The target was a putative bacterial anti-sigma B factor antagonist.

Target sequence: MSHPQWSAENEHQFSLIGELDRETVPKLWIFLKNWQPQVKQIELSLQQVVRIDSAGMVLLIHLIEHAKVRNCHIMLSFVPEQLRTLFQLSNIEHLMSQHIAKPAEVNCG

Starting minibinder sequence: HESMEQRIVRIFLEVIKHVIQDPGMRAVRKKAAERYDAALARFEALAAQEPSEEQERRFERLFYELLDFHDELVEHLLEVRRANQ

Predicted structure:
């Protein structure tokens, strides 16, 4: 099964792509509810997300819970600033901090 | 057995409930809580109905209303932040 907004590089690395908003979230979740993580932790990159609103935030919370029930911890990477603000204003930043990589690492070559 | 549409609305209601409890919402909390209670009542009434295409459309409509509600709450918190500068 595949969806144009969901990309798997390997069993540990996934990406969400494009717009995560009221127009796209319902169809995307229909696909994602059947996704079965194969490992205990994955990275979910948001680098290719071009827009995210409150609907996209709810999708991510739902996906994190879906994986957790299946013994898989999701780590979000390349989290857009708009989404960090939504987490903060929604009073759930402390809950989401376990799912966001710390910014202290510098890998410039 | 909870459908996808129903679950997403339930999750969003929980998010909104958390936002209303933010200290920055104090001035408008009573009004926001009344709006939340009304939305929760609509959710529960819809959840009690038999599954149908109409029920799905009503959950979808409620979802969009919650998106607007959440946007208004976020805008209020940003306004409070600006007022404190």
């Amino acid at each position: 099964m595949s969806h144009p907004q969901w990309s798997a590089e390997n069993e540990h690395q996934f990406s969400l792509i494009g717009e995560l908003d009221r127009e796209t979230v319902p169809k995307l979740w229909i696909f994602l509810k059947n996704w079965q993580p194969q490992v205990k932790q994955i990275e979910l990159s948001l680098q290719q997300v071009v827009r995210i609103d409150s609907a996209g935030m709810v999708l991510l919370i739902h996906l994190i819970e879906h994986a957790k029930v299946r013994n898989c911890h999701i780590m979000l990477s390349f989290v857009p600033e708009q989404l960090r603000t939504l987490f903060q204003l929604s009073n759930i930043e402390h809950l989401m901090s376990q799912h966001i990589a710390k910014p202290a690492e510098v890998n410039c070559g | 057995h909870e459908s996808m549409e129903q679950r997403i609305v339930r999750i969003f209601l929980e998010v909104i409930k958390h936002v209303i409890q933010d200290p920055g919402m104090r001035a408008v909390r009573k009004k926001a809580a009344e709006r939340y209670d009304a939305a929760l009542a609509r959710f529960e009434a819809l959840a009690a109905q038999e599954p149908s295409e109409e029920q799905e459309r009503r959950f979808e409509r409620l979802f969009y209303e919650l998106l607007d509600f959440h946007d208004e709450l976020v805008e209020h918190l940003l306004e409070v932040r600006r007022a404190n500068q």

Every structure and outcome described here reflects a computed picture of the interface, and none was measured in a laboratory.

## Step 1: V19Y+Y64W

The paired substitution V19Y+Y64W was predicted to impair binding relative to the starting design. Val19, in binder helix 1, had rested against target Ser90, while Tyr64, in helix 3, had only grazed target Arg22. With both enlarged, the binder could not be placed reliably on the target, leaving no new contacts to interpret. Crowding was a plausible cause, but neither substitution could be blamed individually. The starting design remained the running best.

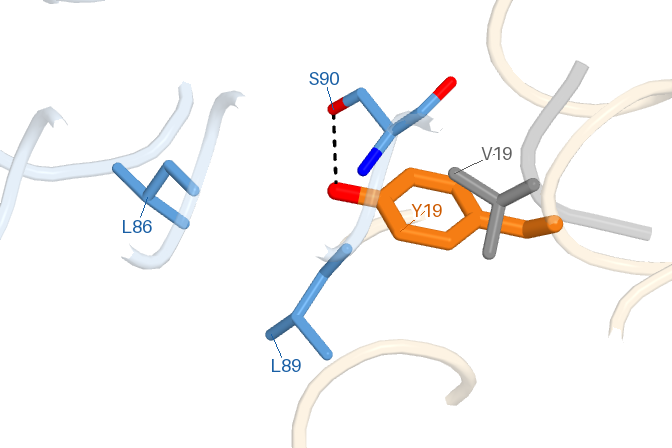
V19Y is shown with the old side chain in gray, the new one in orange and target Leu86, Leu89 and Ser90 in blue. Each close-up shows one of several predicted models, with close polar atoms joined by dashes; the text goes by what most predictions agree on, which may be fewer bonds.

## Step 2: R81Q

R81Q was predicted to be tolerated, with no clear gain or loss. Near the end of binder helix 3, Arg81 had brushed target Gln88 and Leu89, and glutamine kept only a faint contact with Leu89. The length and positive charge of arginine apparently contributed little at this edge of the interface. The substitution was not carried forward.

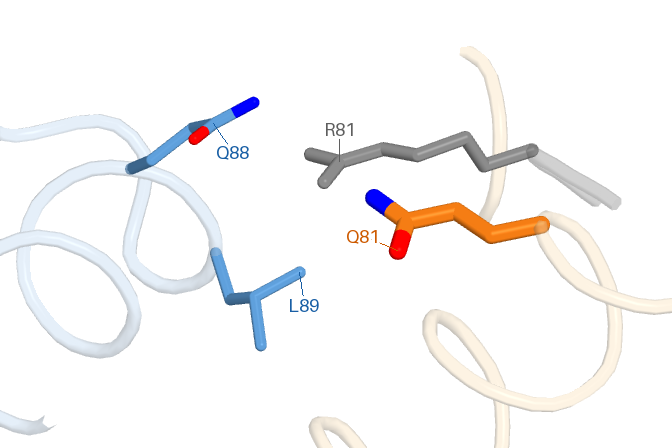
R81Q is shown beside target Gln88 and Leu89.

## Step 3: R81P

With R81P, the design was predicted to bind about as well as the running best. Proline gave up the arginine's light contacts and made no consistent ones of its own, while binder His18 gained packing against target Asn91. Proline usually disturbs a helix because it lacks a backbone amide hydrogen, but so close to the C-terminus it probably had little structure to disrupt. Arg81 was retained.

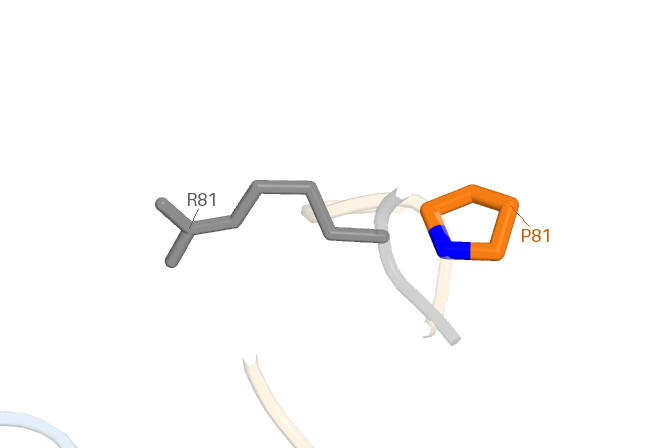
R81P is shown with the old binder laid onto the new pose and no target residue near enough to draw.

## Step 4: V74F

V74F was predicted to be damaging. In binder helix 3, Val74 had lain against target Leu89, and phenylalanine reached Thr85 and Leu86 as well. The broader contact did not explain the poorer result. One possibility was that the rigid ring fitted awkwardly where a compact side chain had sufficed, since touching more surface need not mean complementing it better. The running best kept valine.

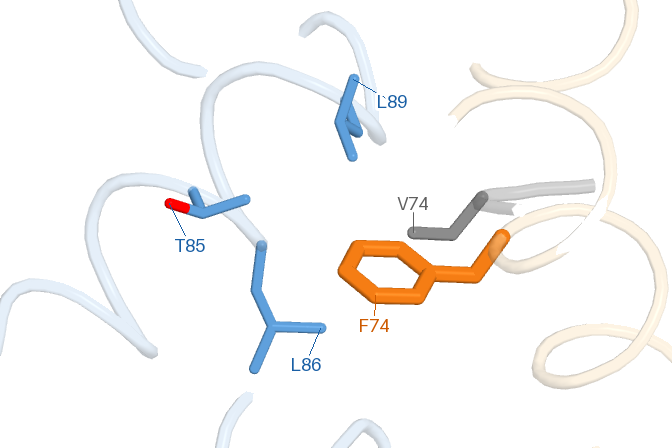
V74F is shown with target Thr85, Leu86 and Leu89.

## Step 5: R7L+I11S

The R7L+I11S variant was predicted to bind worse and was set aside. Arg7 and Ile11, a turn apart on binder helix 1, had both leaned on target His62, and their replacement left no dependable model of the complex. Leucine removed a positive charge, while serine removed most of a hydrophobic side chain. Either loss could have loosened this part of the helix from the target, and the step did not separate them.

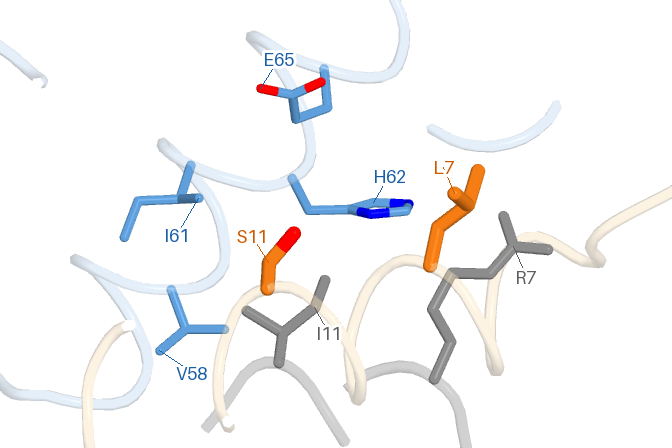
R7L+I11S is shown with target Val58, Ile61, His62 and Glu65.

## Step 6: V19T

V19T was predicted to improve binding greatly. Binder Val19 had simply packed against target Ser90. Threonine preserved that packing and added a hydrogen bond to the Ser90 backbone, and the main chains of the two residues became hydrogen-bonded as well. Elsewhere on helix 1, binder Arg10 formed a salt bridge with target Glu65, and binder His18 met target Leu95.

Threonine has nearly the shape of valine, with a hydroxyl in place of one methyl group. It therefore seemed to satisfy a polar backbone group of the target without demanding more room. This variant became the running best.

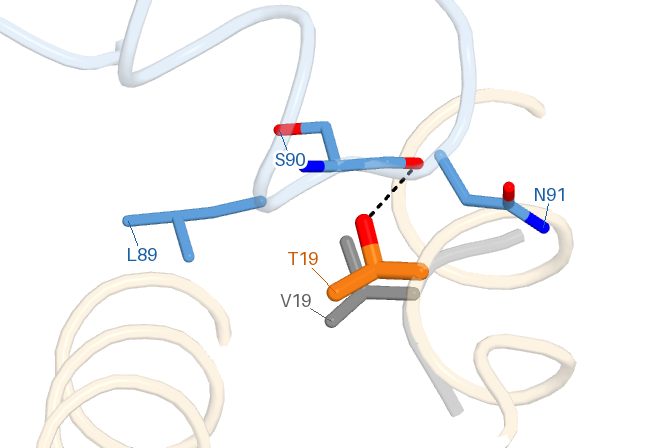
V19T is shown beside target Leu89, Ser90 and Asn91.

## Step 7: T19F+D71Q

T19F+D71Q was predicted to be severely damaging. Binder Phe19 lay against target Leu89 and Ser90 but lacked the hydrogen bonds seen with threonine. Binder His18 lost its backbone hydrogen bond to target Asn91 and its packing with Ile92, and the salt bridge from binder Arg10 to target Glu65 disappeared. In helix 3, Asp71 had only skimmed target Ser54, and glutamine was similarly peripheral to Asp53 and Ser54.

The losses pointed toward position 19 as the likelier cause, although the substitutions were not tested apart. Neither was kept.

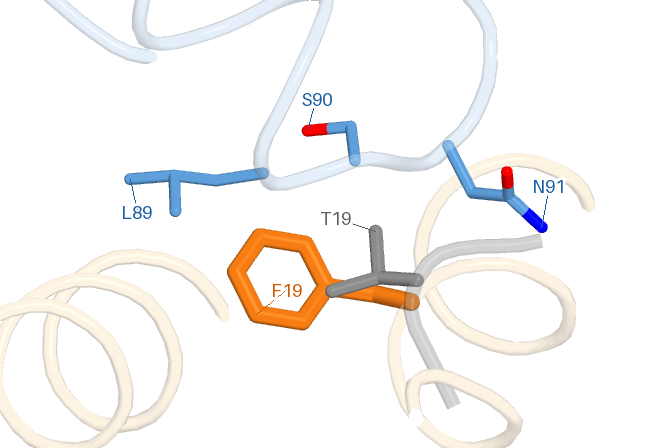
T19F is shown beside target Leu89, Ser90 and Asn91.

## Step 8: H70L

With H70L, the binder was predicted to bind far worse. His70, in helix 3, had hydrogen-bonded to target Ser54 and Ser90, linking separate helices of the target. Leucine still touched Ser54, but its side chain could form neither bond. Other contacts shifted too: binder Met4 and Ile8 gained target His62 and binder Asp71 bonded to Ser54, while binder Arg10, Phe12 and His18 lost contacts with target Glu65, Ser54 and Leu95, respectively.

The serine hydroxyls appeared to need a polar partner here, for which a hydrocarbon of similar size was a poor replacement. His70 stayed.

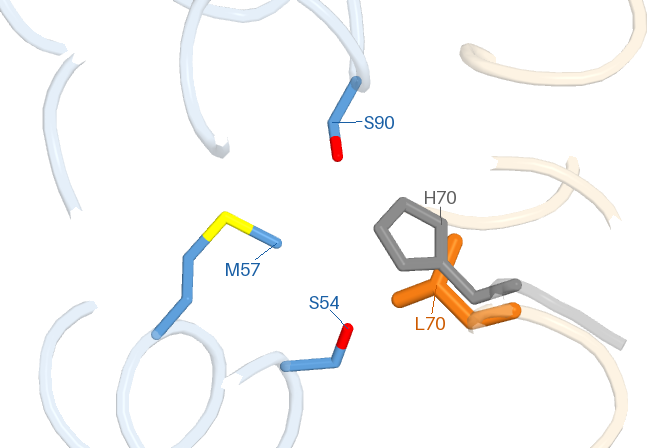
H70L is shown with target Ser54, Met57 and Ser90.

## Step 9: E5F+I8F

E5F+I8F was predicted to be advantageous. Near the start of binder helix 1, Glu5 had made no lasting contact with the target, whereas Phe5 settled against target Pro26. In the running best, Ile8 had packed against target Val58, and Phe8 extended across Val25, Trp29, Val58, Leu59 and His62.

This largely nonpolar patch plausibly suited aromatic rings, whose broad faces can cover aliphatic side chains and lie against proline. How the benefit divided between the substitutions was unknown. Both joined V19T in the new running best.

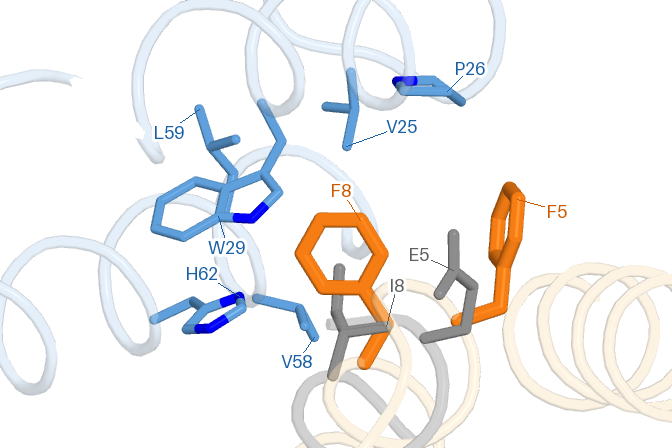
E5F+I8F is shown with target Val25, Pro26, Trp29, Val58, Leu59 and His62.

## Step 10: M4F

M4F was predicted to impair binding. Met4, in binder helix 1, had fitted against target Pro26, Trp29 and Ile30. Phenylalanine held on to Pro26 and Trp29 but no longer packed with Ile30. The flexible, unbranched methionine probably followed the contour of this surface more closely than a flat ring could, even though both are hydrophobic. The running best kept Met4.

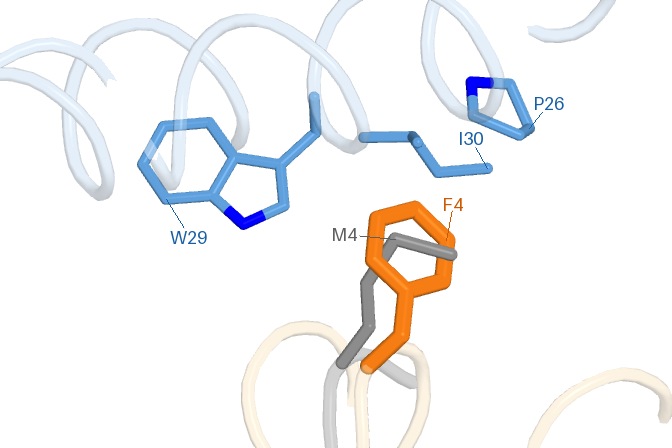
M4F is shown with target Pro26, Trp29 and Ile30.

## Step 11: Q21H

Q21H was predicted to leave binding essentially unchanged. Gln21, in binder helix 1, had made only glancing contact with target Asn91, and histidine did the same. Both side chains can form hydrogen bonds, but neither appeared placed to make a useful one with the target. The substitution was not adopted.

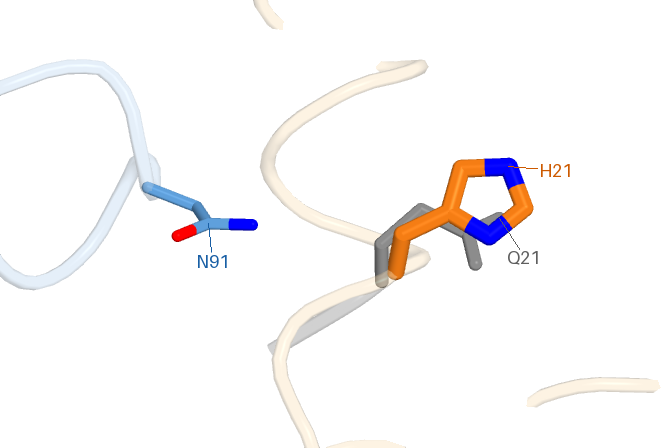
Q21H is shown near target Asn91.

## Step 12: Q21I

Q21I was predicted to be tolerated, without benefit. Isoleucine, like the binder's original glutamine, remained at the fringe of target Asn91. An amide, an imidazole and a branched hydrocarbon had now fared alike, suggesting that position 21 lay too far out for its chemistry to matter much. Gln21 remained in the running best.

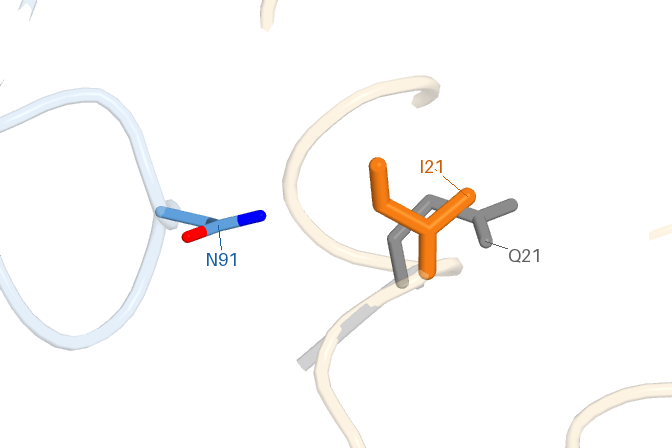
Q21I is shown near target Asn91.

## Step 13: F12I

The F12I variant was predicted to bind better. Phe12, in binder helix 1, had contacted target Ser54 and Val58, while the smaller isoleucine packed only against Val58. Binder Phe8 lost touch with target Leu59, but helix 3 gained contacts: Phe63 met target Val58, and Asp71 hydrogen-bonded to target Ser54.

Removing the ring may have allowed helix 3 to seat more comfortably, so that a smaller footprint at one position bought a better overall fit. F12I was carried into the running best.

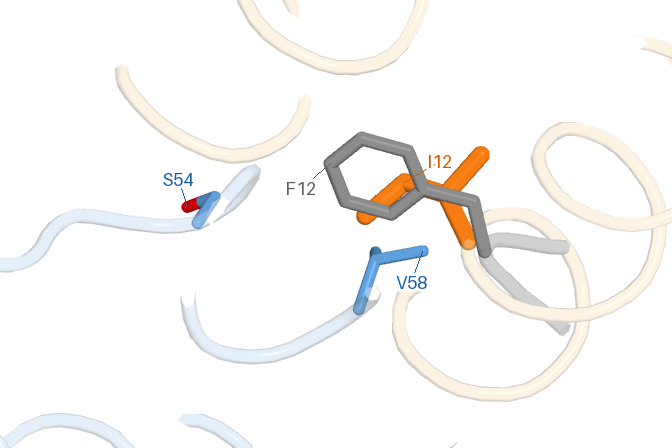
F12I is shown with target Ser54 and Val58.

## Step 14: V15S

V15S was predicted to be damaging. Val15, in binder helix 1, had only lightly touched target Met57, Ile61 and Ser90, as did serine. The clearer differences lay a turn away, where binder Thr19 lost its hydrogen bonds to Ser90 and binder His18 lost packing with target Asn91. New packing between binder Val74 and target Leu89 did not compensate.

Despite its slight direct contacts, valine may have supplied nonpolar bulk that held the neighboring polar groups in position. It was retained.

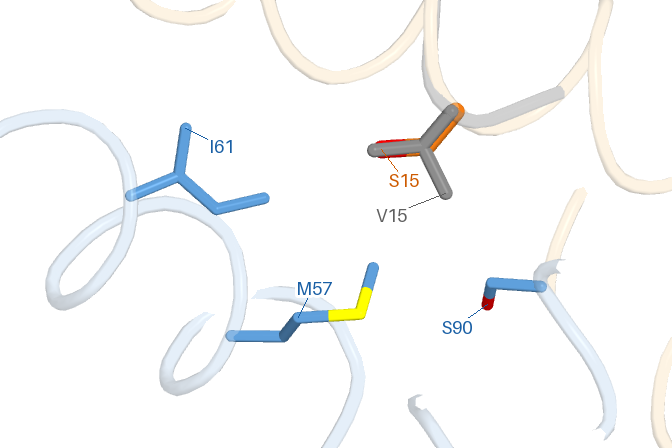
V15S is shown with target Met57, Ile61 and Ser90.

## Step 15: D71Y

D71Y was predicted to have little effect on binding. Asp71, in binder helix 3, had hydrogen-bonded to target Ser54, whereas tyrosine found no stable partner on the target. Binder Val15 meanwhile gained packing with target Met57. The aspartate's bond seemed dispensable, perhaps because binder His70 also engaged Ser54. The running best was unchanged.

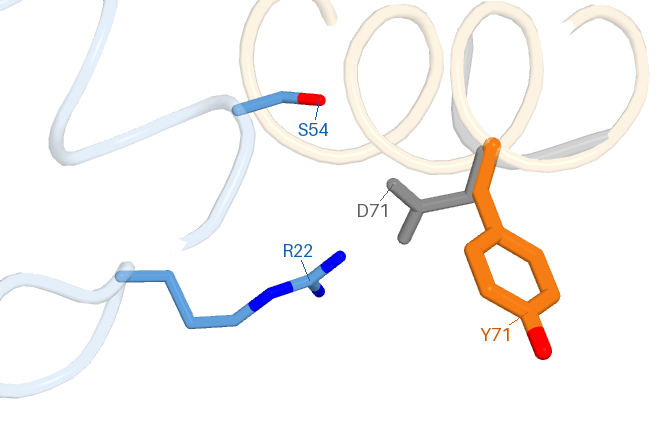
D71Y is shown with target Arg22 and Ser54.

## Step 16: R7H

R7H was predicted to be tolerated, but brought no advantage and was not kept. In binder helix 1, histidine preserved the arginine's packing against target His62 while giving up its salt bridge to Glu65. The hydrogen bond from binder Arg81 to target Gln88 also vanished. Salt bridges near an interface's rim often yield little net energy because water competes for the charges, which may have applied here.

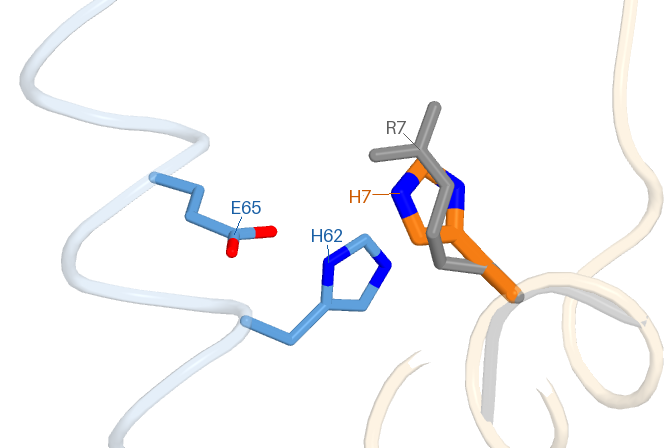
R7H is shown with target His62 and Glu65.

## Step 17: R81A

With R81A, predicted binding stayed about level. In the running best, binder Arg81 hydrogen-bonded to target Gln88 and packed against Leu89. Alanine did neither, while binder Val15 picked up target Met57. Together with the glutamine and proline variants, this suggested that the end of helix 3 contributed little even when its contacts looked well formed. Arg81 was left in place.

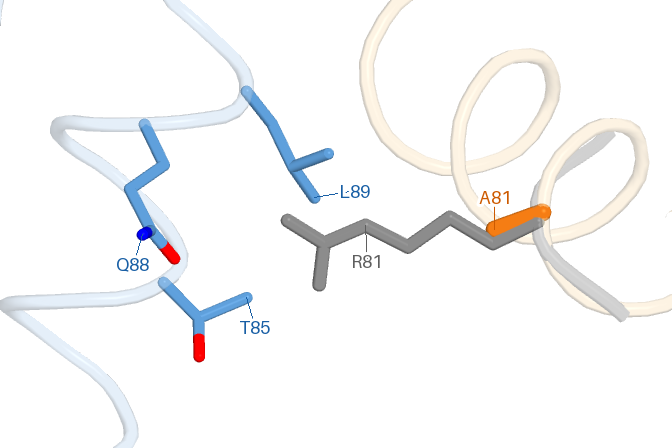
R81A is shown with target Thr85, Gln88 and Leu89.

## Step 18: L67Q

L67Q was predicted to be neutral for binding. Leu67, in binder helix 3, had packed against target Arg22, Ser54 and Ala55. Glutamine kept the packing with Arg22 and Ala55 and hydrogen-bonded to Arg22 and Ser54. Binder Tyr64 gained a backbone hydrogen bond to Arg22, and binder Val15 reached target Met57. However, binder His70 and Asp71 lost their bonds to Ser54, as did binder Arg81 to target Gln88.

The new polar contacts seemed to replace existing ones for no net gain, and leucine stayed.

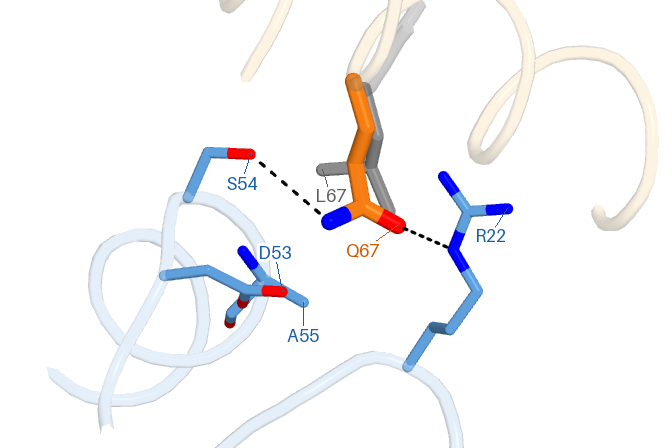
L67Q is shown with target Arg22, Asp53, Ser54 and Ala55.

## Step 19: D68W

D68W was predicted to be tolerated, neither improving nor impairing binding. Asp68, in binder helix 3, had formed a salt bridge with target Arg22, and tryptophan made no persistent target contact. Binder Asp71, Val74 and Arg81 also lost their respective contacts with target Ser54, Leu86 and Gln88. The contacts did not explain why these losses cost so little. The substitution was not carried forward.

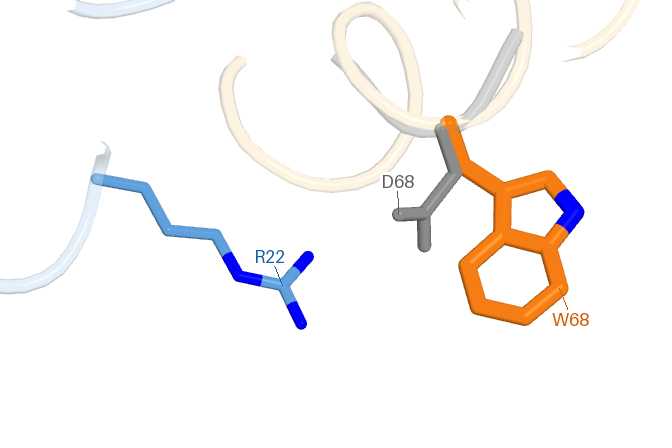
D68W is shown near target Arg22.

## The final design and what the target favored

The best design overall was the one from step 13. It carried E5F+I8F+F12I+V19T, had a confidently modelled interface and was predicted to bind far better than the starting design.

Final sequence: HESMFQRFVRIILEVIKHTIQDPGMRAVRKKAAERYDAALARFEALAAQEPSEEQERRFERLFYELLDFHDELVEHLLEVRRANQ

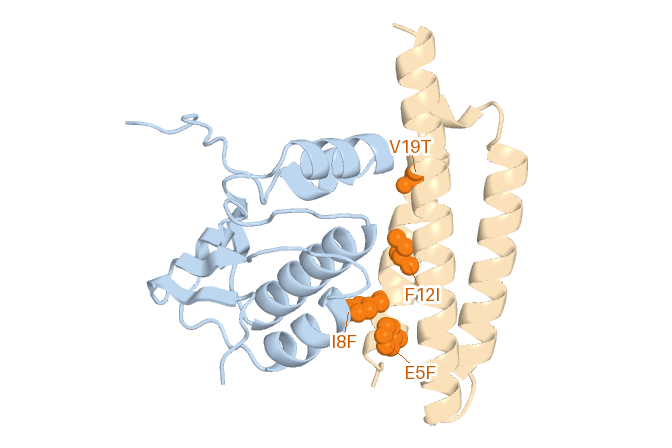
The whole final complex is shown with the target in pale blue, the binder in pale orange and the side chains that differ from the start as orange spheres.

The predictions most strongly favored well-placed polar groups around target Ser90 and Ser54. At binder position 19 they preferred threonine, compact and able to hydrogen-bond to the Ser90 backbone, and at position 70 histidine, which reached both serines. Leucine at 70 was strongly disfavored, and both variants with an aromatic residue at 19 fared worse, although each carried a second substitution. Nearby, position 15 favored nonpolar valine over serine.

On the target's hydrophobic surfaces, the predictions favored matching the shape of each side chain to its site. Phenylalanines at binder positions 5 and 8, tested as a pair, suited the patch around target Pro26, Trp29 and Val58. Rings were better avoided at binder positions 4, 12 and 74, where flexible methionine, branched isoleucine and compact valine, respectively, did better. Keeping binder Ile11 against target Val58, Ile61 and His62 also looked prudent, though it was never varied alone.

Binder positions 21, 67, 68, 71 and 81 accepted the single substitutions tried, as position 7 accepted histidine, even when a salt bridge or hydrogen bond was lost. The predictions thus favored a binder that preserved the polar contacts of Thr19 and His70 and covered the adjoining nonpolar surface closely, with bulky side chains only where the target appeared to have room.